Side-chain swaps in a nanobody against an insect IAP repeat protein

The target was baculoviral IAP repeat-containing protein 5.1 from Cucujiformia, a group of beetles, and the sequence used may be just one domain of it.

Target sequence: MIVNSQPVHSNLNYFDQQQRRETFKKWVFKENQPCNADKMAEAGFIFTGSLRDPDSAACFFCNKHLDGWEAADDPWKEHLNHAKECDFAKMQVAQDNWTLAQWLDLHYKYQQIVIDKMYQEKRNAVTKMFNKLKRRADIY

Starting nanobody: QVQLVETGGGLVQPGGSLRLSCTASGFDIDNNYLTWYRQAPGKQRELVAVISSSGSYKNYTDSVRGRFTISRDNTKNMVYLQMNSLKPEDTAVYYCNVFGTDSWGQGTQVTVSS

Here is the predicted structure of the unmutated complex.
């Protein structure tokens, strides 16, 4: 693994459930409620909210953003229901109960997601550049 | 520049214990997952254990779960593998590695035999 300051480095830290848990210091629901910070972190979420948006969270793995949480929500169930293709959501169990093979497989799948995203970003940038050049040529 | 040195291997009888150590130099390990791999003769290198950067998450291959414990000391730039209840099938060269890199040390030989 190459250490750098890019967002990919930040997302790799979030494979650690404790690191995800640390983002929920201002979470809206209390520990005795089903949709508590511990359960949110267990289900793959990081806190993306603020004092104005205290129930905003996103999965570190699939980047699905969810808000409008209710105290009785089950974070694992909501994750899978709203992101049926998320391989993290499909686990439906805490990472302490994963096999090493499952852990490695999820890291492999995450790397594929990152590579696909980088490829699409580069494609989009090239497309925007050529569209800009074509408009300039079409003026005349 | 990145250097990994494994120590602590040796010959031990079945049921015995060994503690492996790995010293990293040339960079800080603080923000990296650290791993132990092993390679038995005629077999491919296999992942044995992983530990997160903070040490709060640990995982093991099924054949060593409950017998081996991975740990780390970020202040000393070291990772460890405590191996208990050793079996002949644990015989291998053991390597530490920073997860996701292709930097390898010489490894340390563990032999479990009478």
């Amino acid at each position: 693994m190459i250490v750098n300051s890019q967002p990919v480095h930040s997302n790799l830290n979030y494979f650690d459930q404790q690191q995800r848990r640390e983002t929920f210091k201002k979470w809206v629901f209390k520990e005795n409620q089903p949709c508590n910070a511990d359960k949110m972190a267990e289900a793959g979420f990081i806190f993306t909210g603020s004092l104005r948006d205290p129930d905003s969270a996103a999965c570190f793995f699939c980047n699905k953003h969810l808000d409008g949480w209710e105290a009785a929500d089950d974070p694992w169930k909501e994750h899978l229901n709203h992101a049926k293709e998320c391989d993290f959501a499909k686990m439906q169990v805490a990472q302490d109960n994963w096999t090493l093979a499952q852990w490695l497989d999820l890291h492999y799948k995450y790397q594929q997601i990152v590579i696909d995203k980088m490829y699409q970003e580069k494609r989009n940038a090239v497309t925007k550049m050529f569209n800009k050049l074509k408009r300039r040529a079409d003026i005349y | 520049q990145v250097q990994l040195v494994e120590t602590g291997g040796g010959l031990v009888q079945p049921g015995g214990s060994l503690r492996l150590s790995c010293t990293a130099s040339g960079f800080d390990i603080d923000n990296n997952y650290l791993t132990w791999y092993r390679q038995a003769p005629g077999k491919q290198r296999e992942l044995v254990a992983v530990i997160s950067s903070s040490g709060s998450y640990k995982n093991y291959t099924d054949s060593v779960r409950g017998r081996f414990t991975i740990s780390r000391d970020n202040t000393k730039n070291m990772v460890y593998l405590q191996m208990n209840s050793l079996k002949p099938e644990d015989t291998a060269v053991y390597y530490c590695n920073v997860f996701g890199t292709d930097s390898w040390g010489q490894g340390t030989q563990v032999t479990v035999s009478s």

The site was mostly helical, including the target's L100, W103, L104 and H107, with D16 and W98 in loops. Numbering runs sequentially along each chain and follows no antibody scheme. All structures and binding effects here were computed, and only experiments could confirm them.

The first variant combined V50F and T101I. The nanobody's V50, in CDR2, rested against the target's L100 and W103, while T101, in CDR3, had no lasting contact. Together the swaps were expected to reduce affinity sharply. No reliable binding arrangement emerged. A phenyl ring may have been too bulky at position 50, although T101I could also have contributed.

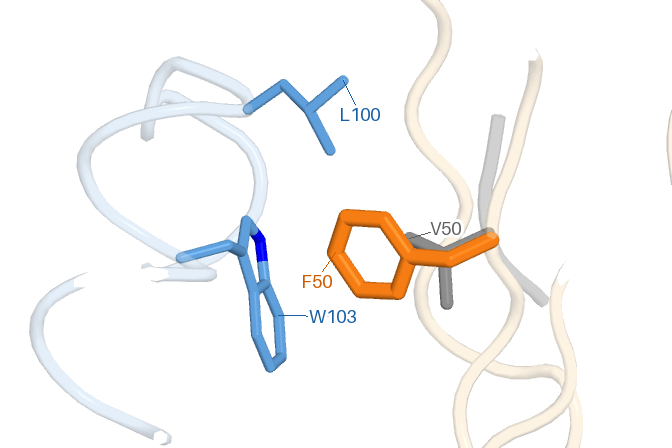
V50F beside the target's L100 and W103, with the old side chain in gray, the new one in orange and target residues in blue. Here and below, any dashes link polar atoms that lie close in one sampled model; some don't hold up in repeat predictions, and the text doesn't count them.

Next came Y57L and N59S, both in CDR2. Y57 lay against the target's Q95 and W103, and N59 hydrogen-bonded to the target's W98 backbone and touched its L100. The expected effect was reduced affinity. Leucine kept the old contacts and added W98, and serine bonded to the backbone of the target's W98, T99 and L100. The nanobody's S56 gained a backbone bond with the target's Q95, but its F99 lost the target's L104. Perhaps the smaller side chains filled the space less well, despite the extra hydrogen bonds.

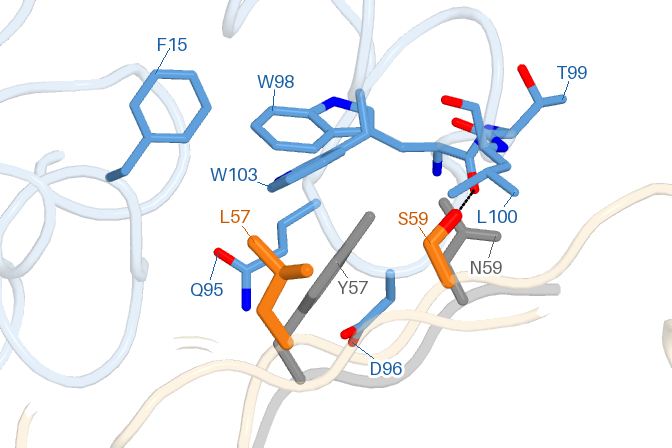
Y57L and N59S with the target's Q95, W98, T99, L100 and W103.

V50M and Y57R replaced two nanobody residues that both touched the target's W103. This pair was expected to reduce affinity greatly, and the complex could not be modelled with confidence. A longer chain at 50 or a positive charge at 57 might have disturbed the fit around the tryptophan.

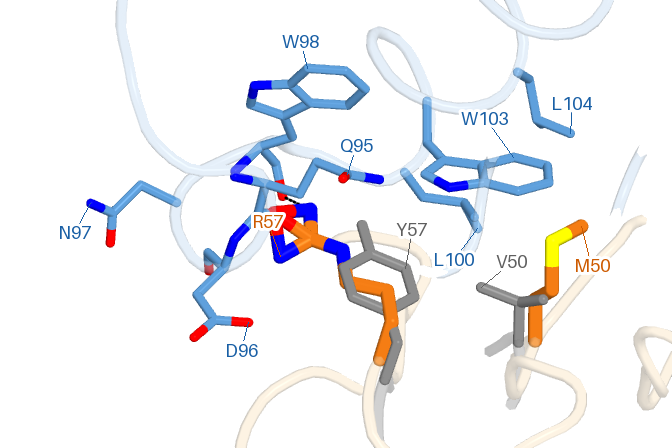
V50M and Y57R near the target's Q95, W98, L100 and W103.

Another variant paired N32L with S56A. N32, in CDR1, made no steady contact, whereas S56 hydrogen-bonded to the target's D16. A large reduction in affinity was expected, with no dependable placement of the nanobody. Alanine has no hydroxyl to offer a carboxylate, which is a plausible cause, though the two swaps were not separated.

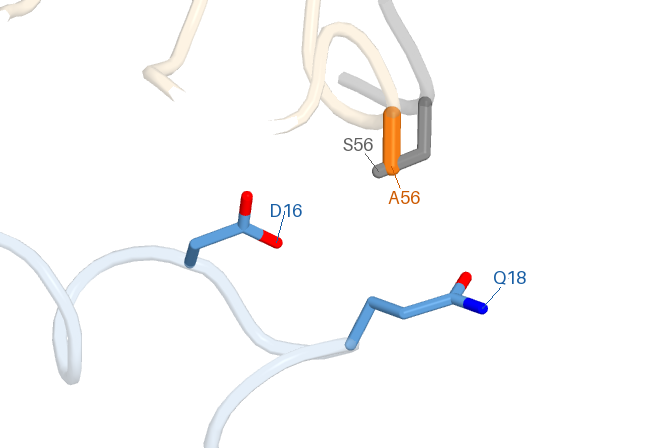
S56A next to the target's D16 and Q18.

N32F and Y57V followed, changing the same non-contacting asparagine and the tyrosine that met the target's Q95 and W103. They were expected to reduce affinity steeply, and the binding geometry was left uncertain. Valine may have been too short to cover that surface, or a ring at 32 may have upset CDR1.

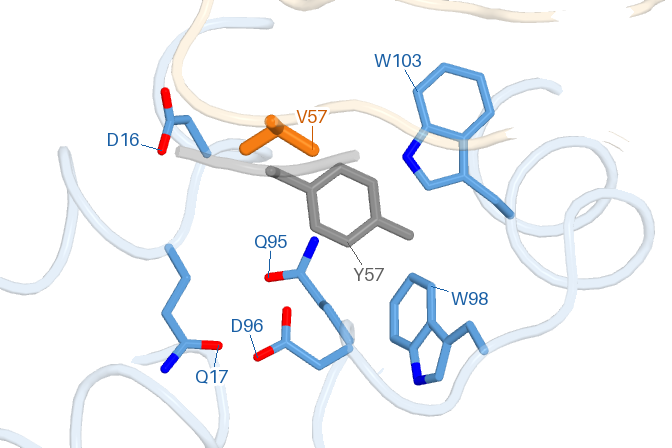
Y57V with the target's Q95, W98 and W103.

Then came Y33R and F99Y. Y33, in CDR1, bonded to the backbone of the target's D16 and leaned on its W103. F99, in CDR3, touched the target's W103, L104 and H107. Here the expectation was greatly reduced affinity, and no trustworthy complex was found. Arginine was the more drastic change, putting a flexible, charged chain where a ring had met the tryptophan, so it was the likelier culprit.

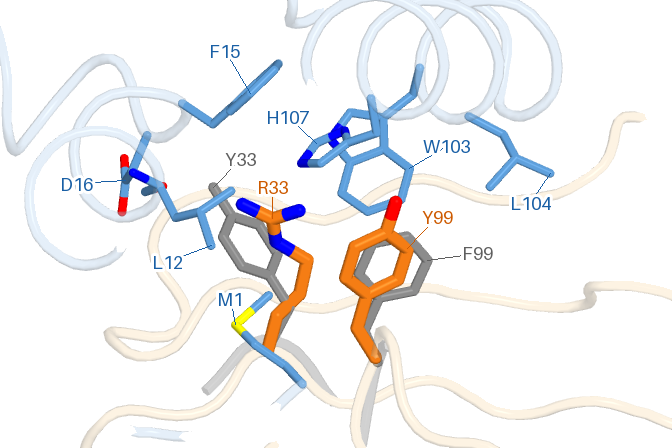
Y33R and F99Y laid onto the earlier design's pose, near the target's D16, W103, L104 and H107.

V50Q with Y57V returned to the two CDR2 residues that between them covered the target's Q95, L100 and W103. The combination was expected to reduce affinity severely, and it gave no convincing bound structure. A polar amide probably suited the greasy patch poorly, and the shortened side chain at 57 may have added to the problem.

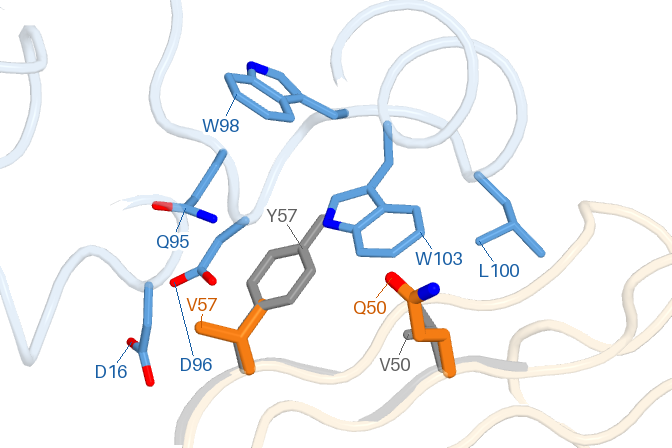
V50Q and Y57V laid onto the earlier design's pose, with the target's Q95, L100 and W103.

Y57F and F99I altered the nanobody's ring beside the target's Q95 and W103 and its ring beside W103, L104 and H107. A large drop in affinity was expected. F57 kept both of the tyrosine's contacts, while I99 held W103 and H107 but lost L104. Losing the broad aromatic face at 99 may have mattered, as may losing the hydroxyl at 57, but the contacts changed too little to explain so large an effect.

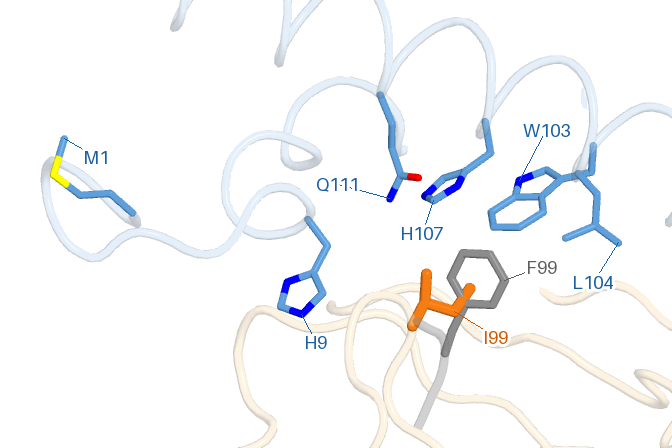
F99I among the target's W103, L104 and H107.

The next variant carried V98T and F99Y. V98 had no steady contact, and F99 sat against the target's W103, L104 and H107. Affinity was expected to stay about the same, so the starting nanobody remained the best design so far. T98 made no lasting contact either. Y99 kept W103 and H107 and traded L104 for the target's Y108 and Q111. The nanobody's T35 picked up the target's W103, while V50 lost the target's L100. Tyrosine thus seemed tolerable at 99, which pointed further toward Y33R in the earlier pairing.

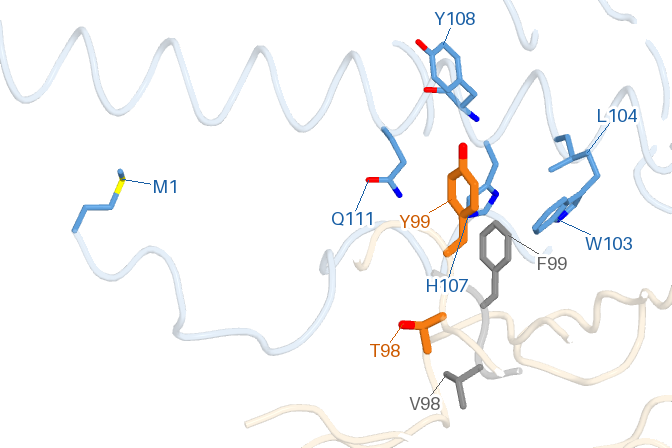
V98T and F99Y with the target's W103, L104, H107, Y108 and Q111.

Y33F was then tried with S53G. Y33 had its bond to the target's D16 backbone and its contact with W103, while S53, in CDR2, had no steady partner. This variant was expected to enhance affinity and became the best design so far, with both swaps carried forward. F33 gave up the hydrogen bond but nestled against the target's F15 as well as W103. G53 made no contact, though the nanobody's S56 now touched the target's Q18. A fully nonpolar ring may have suited the two aromatic neighbors, or glycine may have let CDR2 settle more comfortably.

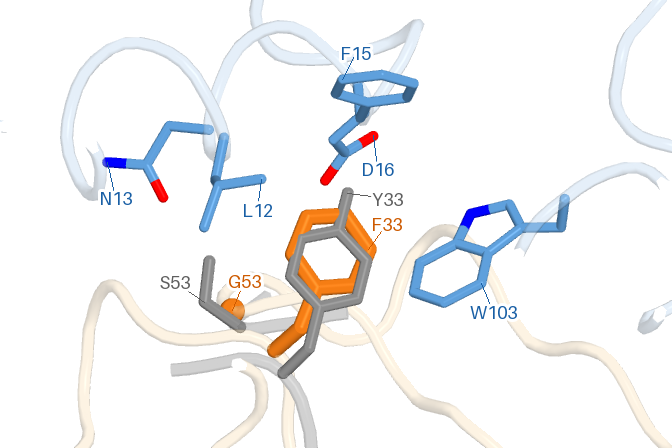
Y33F and S53G near the target's F15, D16 and W103.

On this new background came N32K and V50P. N32 still had no regular contact, and V50 touched the target's L100 and W103. The pair was expected to reduce affinity. K32 found no partner, and P50 retained both contacts. The nanobody's S54 gained a backbone bond with the target's D16 and took over the Q18 contact from S56. Proline may have strained the backbone leading into CDR2, but the contacts offered no clear explanation.

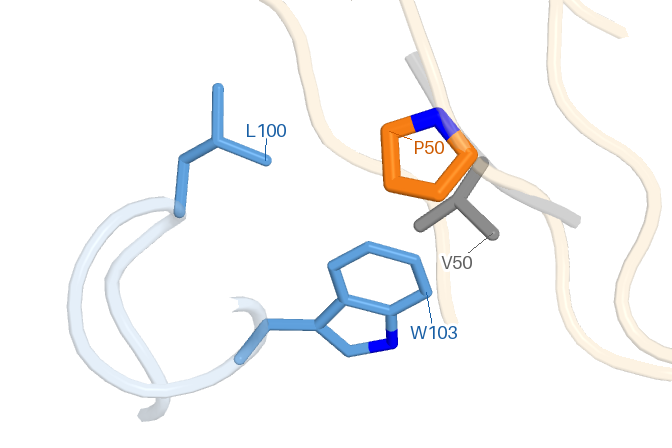
V50P against the target's L100 and W103.

S54T and G100L came next. S54 hydrogen-bonded to the target's D16, and the nanobody's G100, in CDR3, had no lasting contact. Enhanced affinity was expected, making this the best design so far, and both swaps were kept. T54 only grazed the target's D16 and Q19, and the new leucine brushed the target's V3, L12 and Q111. Such faint contacts did not account for the gain. Leucine may have added a little nonpolar cover or made CDR3 less floppy, but neither swap was tested alone.

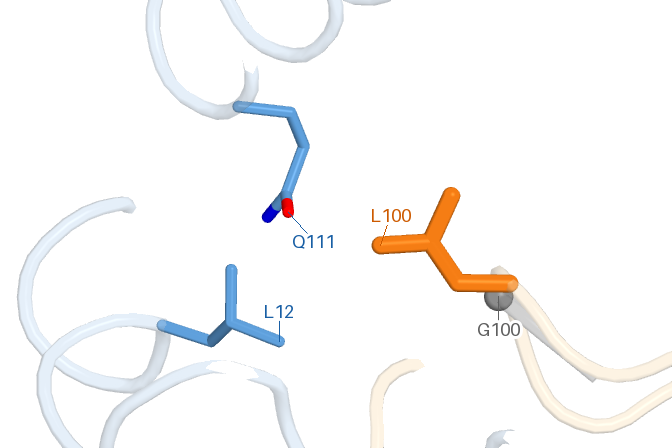
G100L near the target's L12 and Q111.

N59F and L100Y then put rings at two nanobody positions. N59 bonded to the backbone of the target's W98 and T99 and touched the target's L100, while the nanobody's own L100 skimmed the target's V3, L12 and Q111. These swaps were expected to reduce affinity substantially. F59 lay against the target's L100 and W103 without the backbone bonds. Y100 met the target's L12, H107 and Q111 and hydrogen-bonded to H107. The nanobody shifted, with N31 reaching the target's N13 and T54 bonding to D16. However, S56 lost its hold on the target's D16 and Q18, and Y57 lost a bond to the Q95 backbone. The added bulk probably displaced contacts worth more than the new ones.

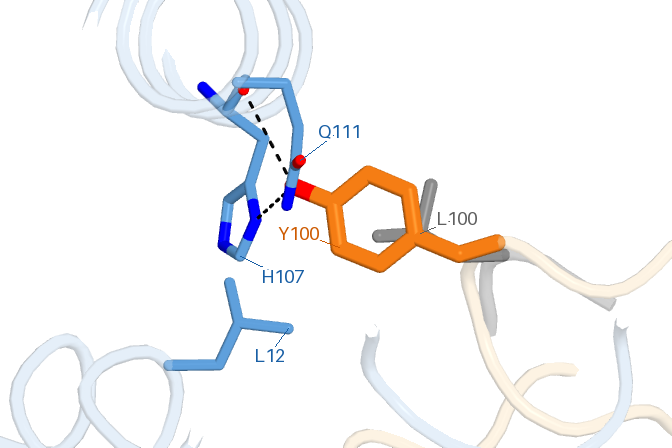
L100Y with the target's L12, H107 and Q111.

Another variant joined S52T and F99P. S52, in CDR2, touched and hydrogen-bonded to the target's D16, and F99 covered its W103, L104 and H107. Affinity was expected to fall a long way, and no credible binding mode appeared. Proline removed the aromatic face and may have bent CDR3, while threonine's extra methyl could have crowded D16.

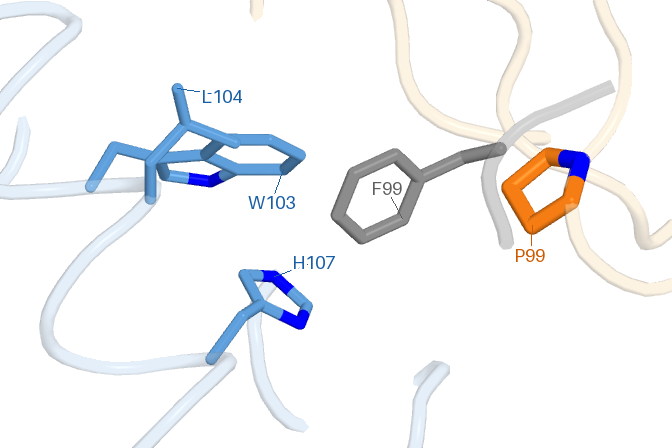
F99P laid onto the earlier design's pose, beside the target's W103, L104 and H107.

N31Q and F33I both fell in CDR1, where N31 lightly touched the target's N13 and F33 lay against its F15 and W103. The swaps were expected to leave affinity essentially unchanged and were not kept. Q31 still just reached N13, I33 kept W103 and exchanged F15 for L12, and the nanobody's T54 gained a bond to the target's D16. Position 33 appeared to need nonpolar bulk more than a ring as such.

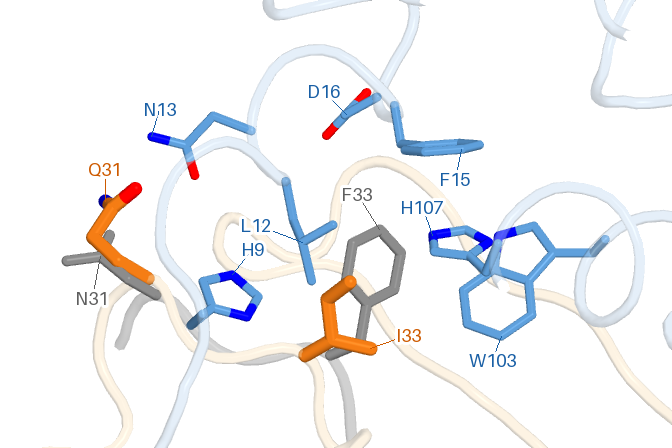
N31Q and F33I near the target's L12, N13, F15 and W103.

The best design overall carried Y33F, S53G, S54T and G100L. Its interface was modelled with confidence, and the four swaps together were expected to enhance affinity greatly over the start.

Final nanobody: QVQLVETGGGLVQPGGSLRLSCTASGFDIDNNFLTWYRQAPGKQRELVAVISGTGSYKNYTDSVRGRFTISRDNTKNMVYLQMNSLKPEDTAVYYCNVFLTDSWGQGTQVTVSS

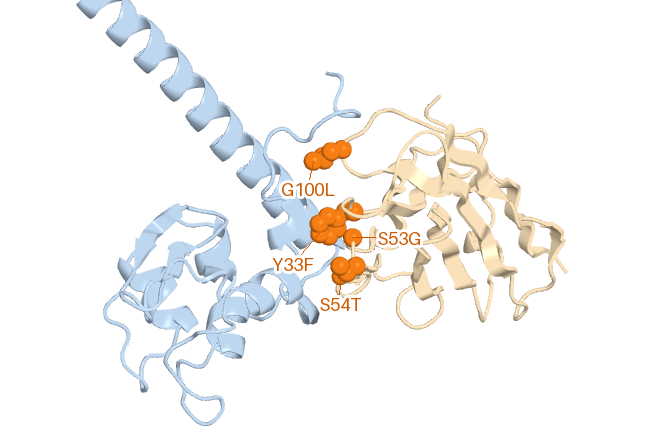
The whole final complex, with the target in pale blue, the nanobody in pale orange and the side chains that differ from the start as orange spheres.

What the predictions favored, then, was a snug, largely nonpolar surface around the target's W103, formed by the nanobody's F33, V50, Y57 and F99, with framework L47 covering the target's L100 and L104. That meant phenylalanine or isoleucine at 33, a compact valine at 50, tyrosine at 57 and an aromatic ring at 99. At the edges they favored small polar groups, with S52 and S56 bonding to the target's D16 and N59 to the backbone of its W98 and T99. Since the swaps came in pairs, the cautions are inferences: avoid larger, polar or proline residues at 50, arginine at 33 or 57, loss of the ring at 57 or 99, loss of the hydroxyl at 56, and bulky rings at 59 and 100 together.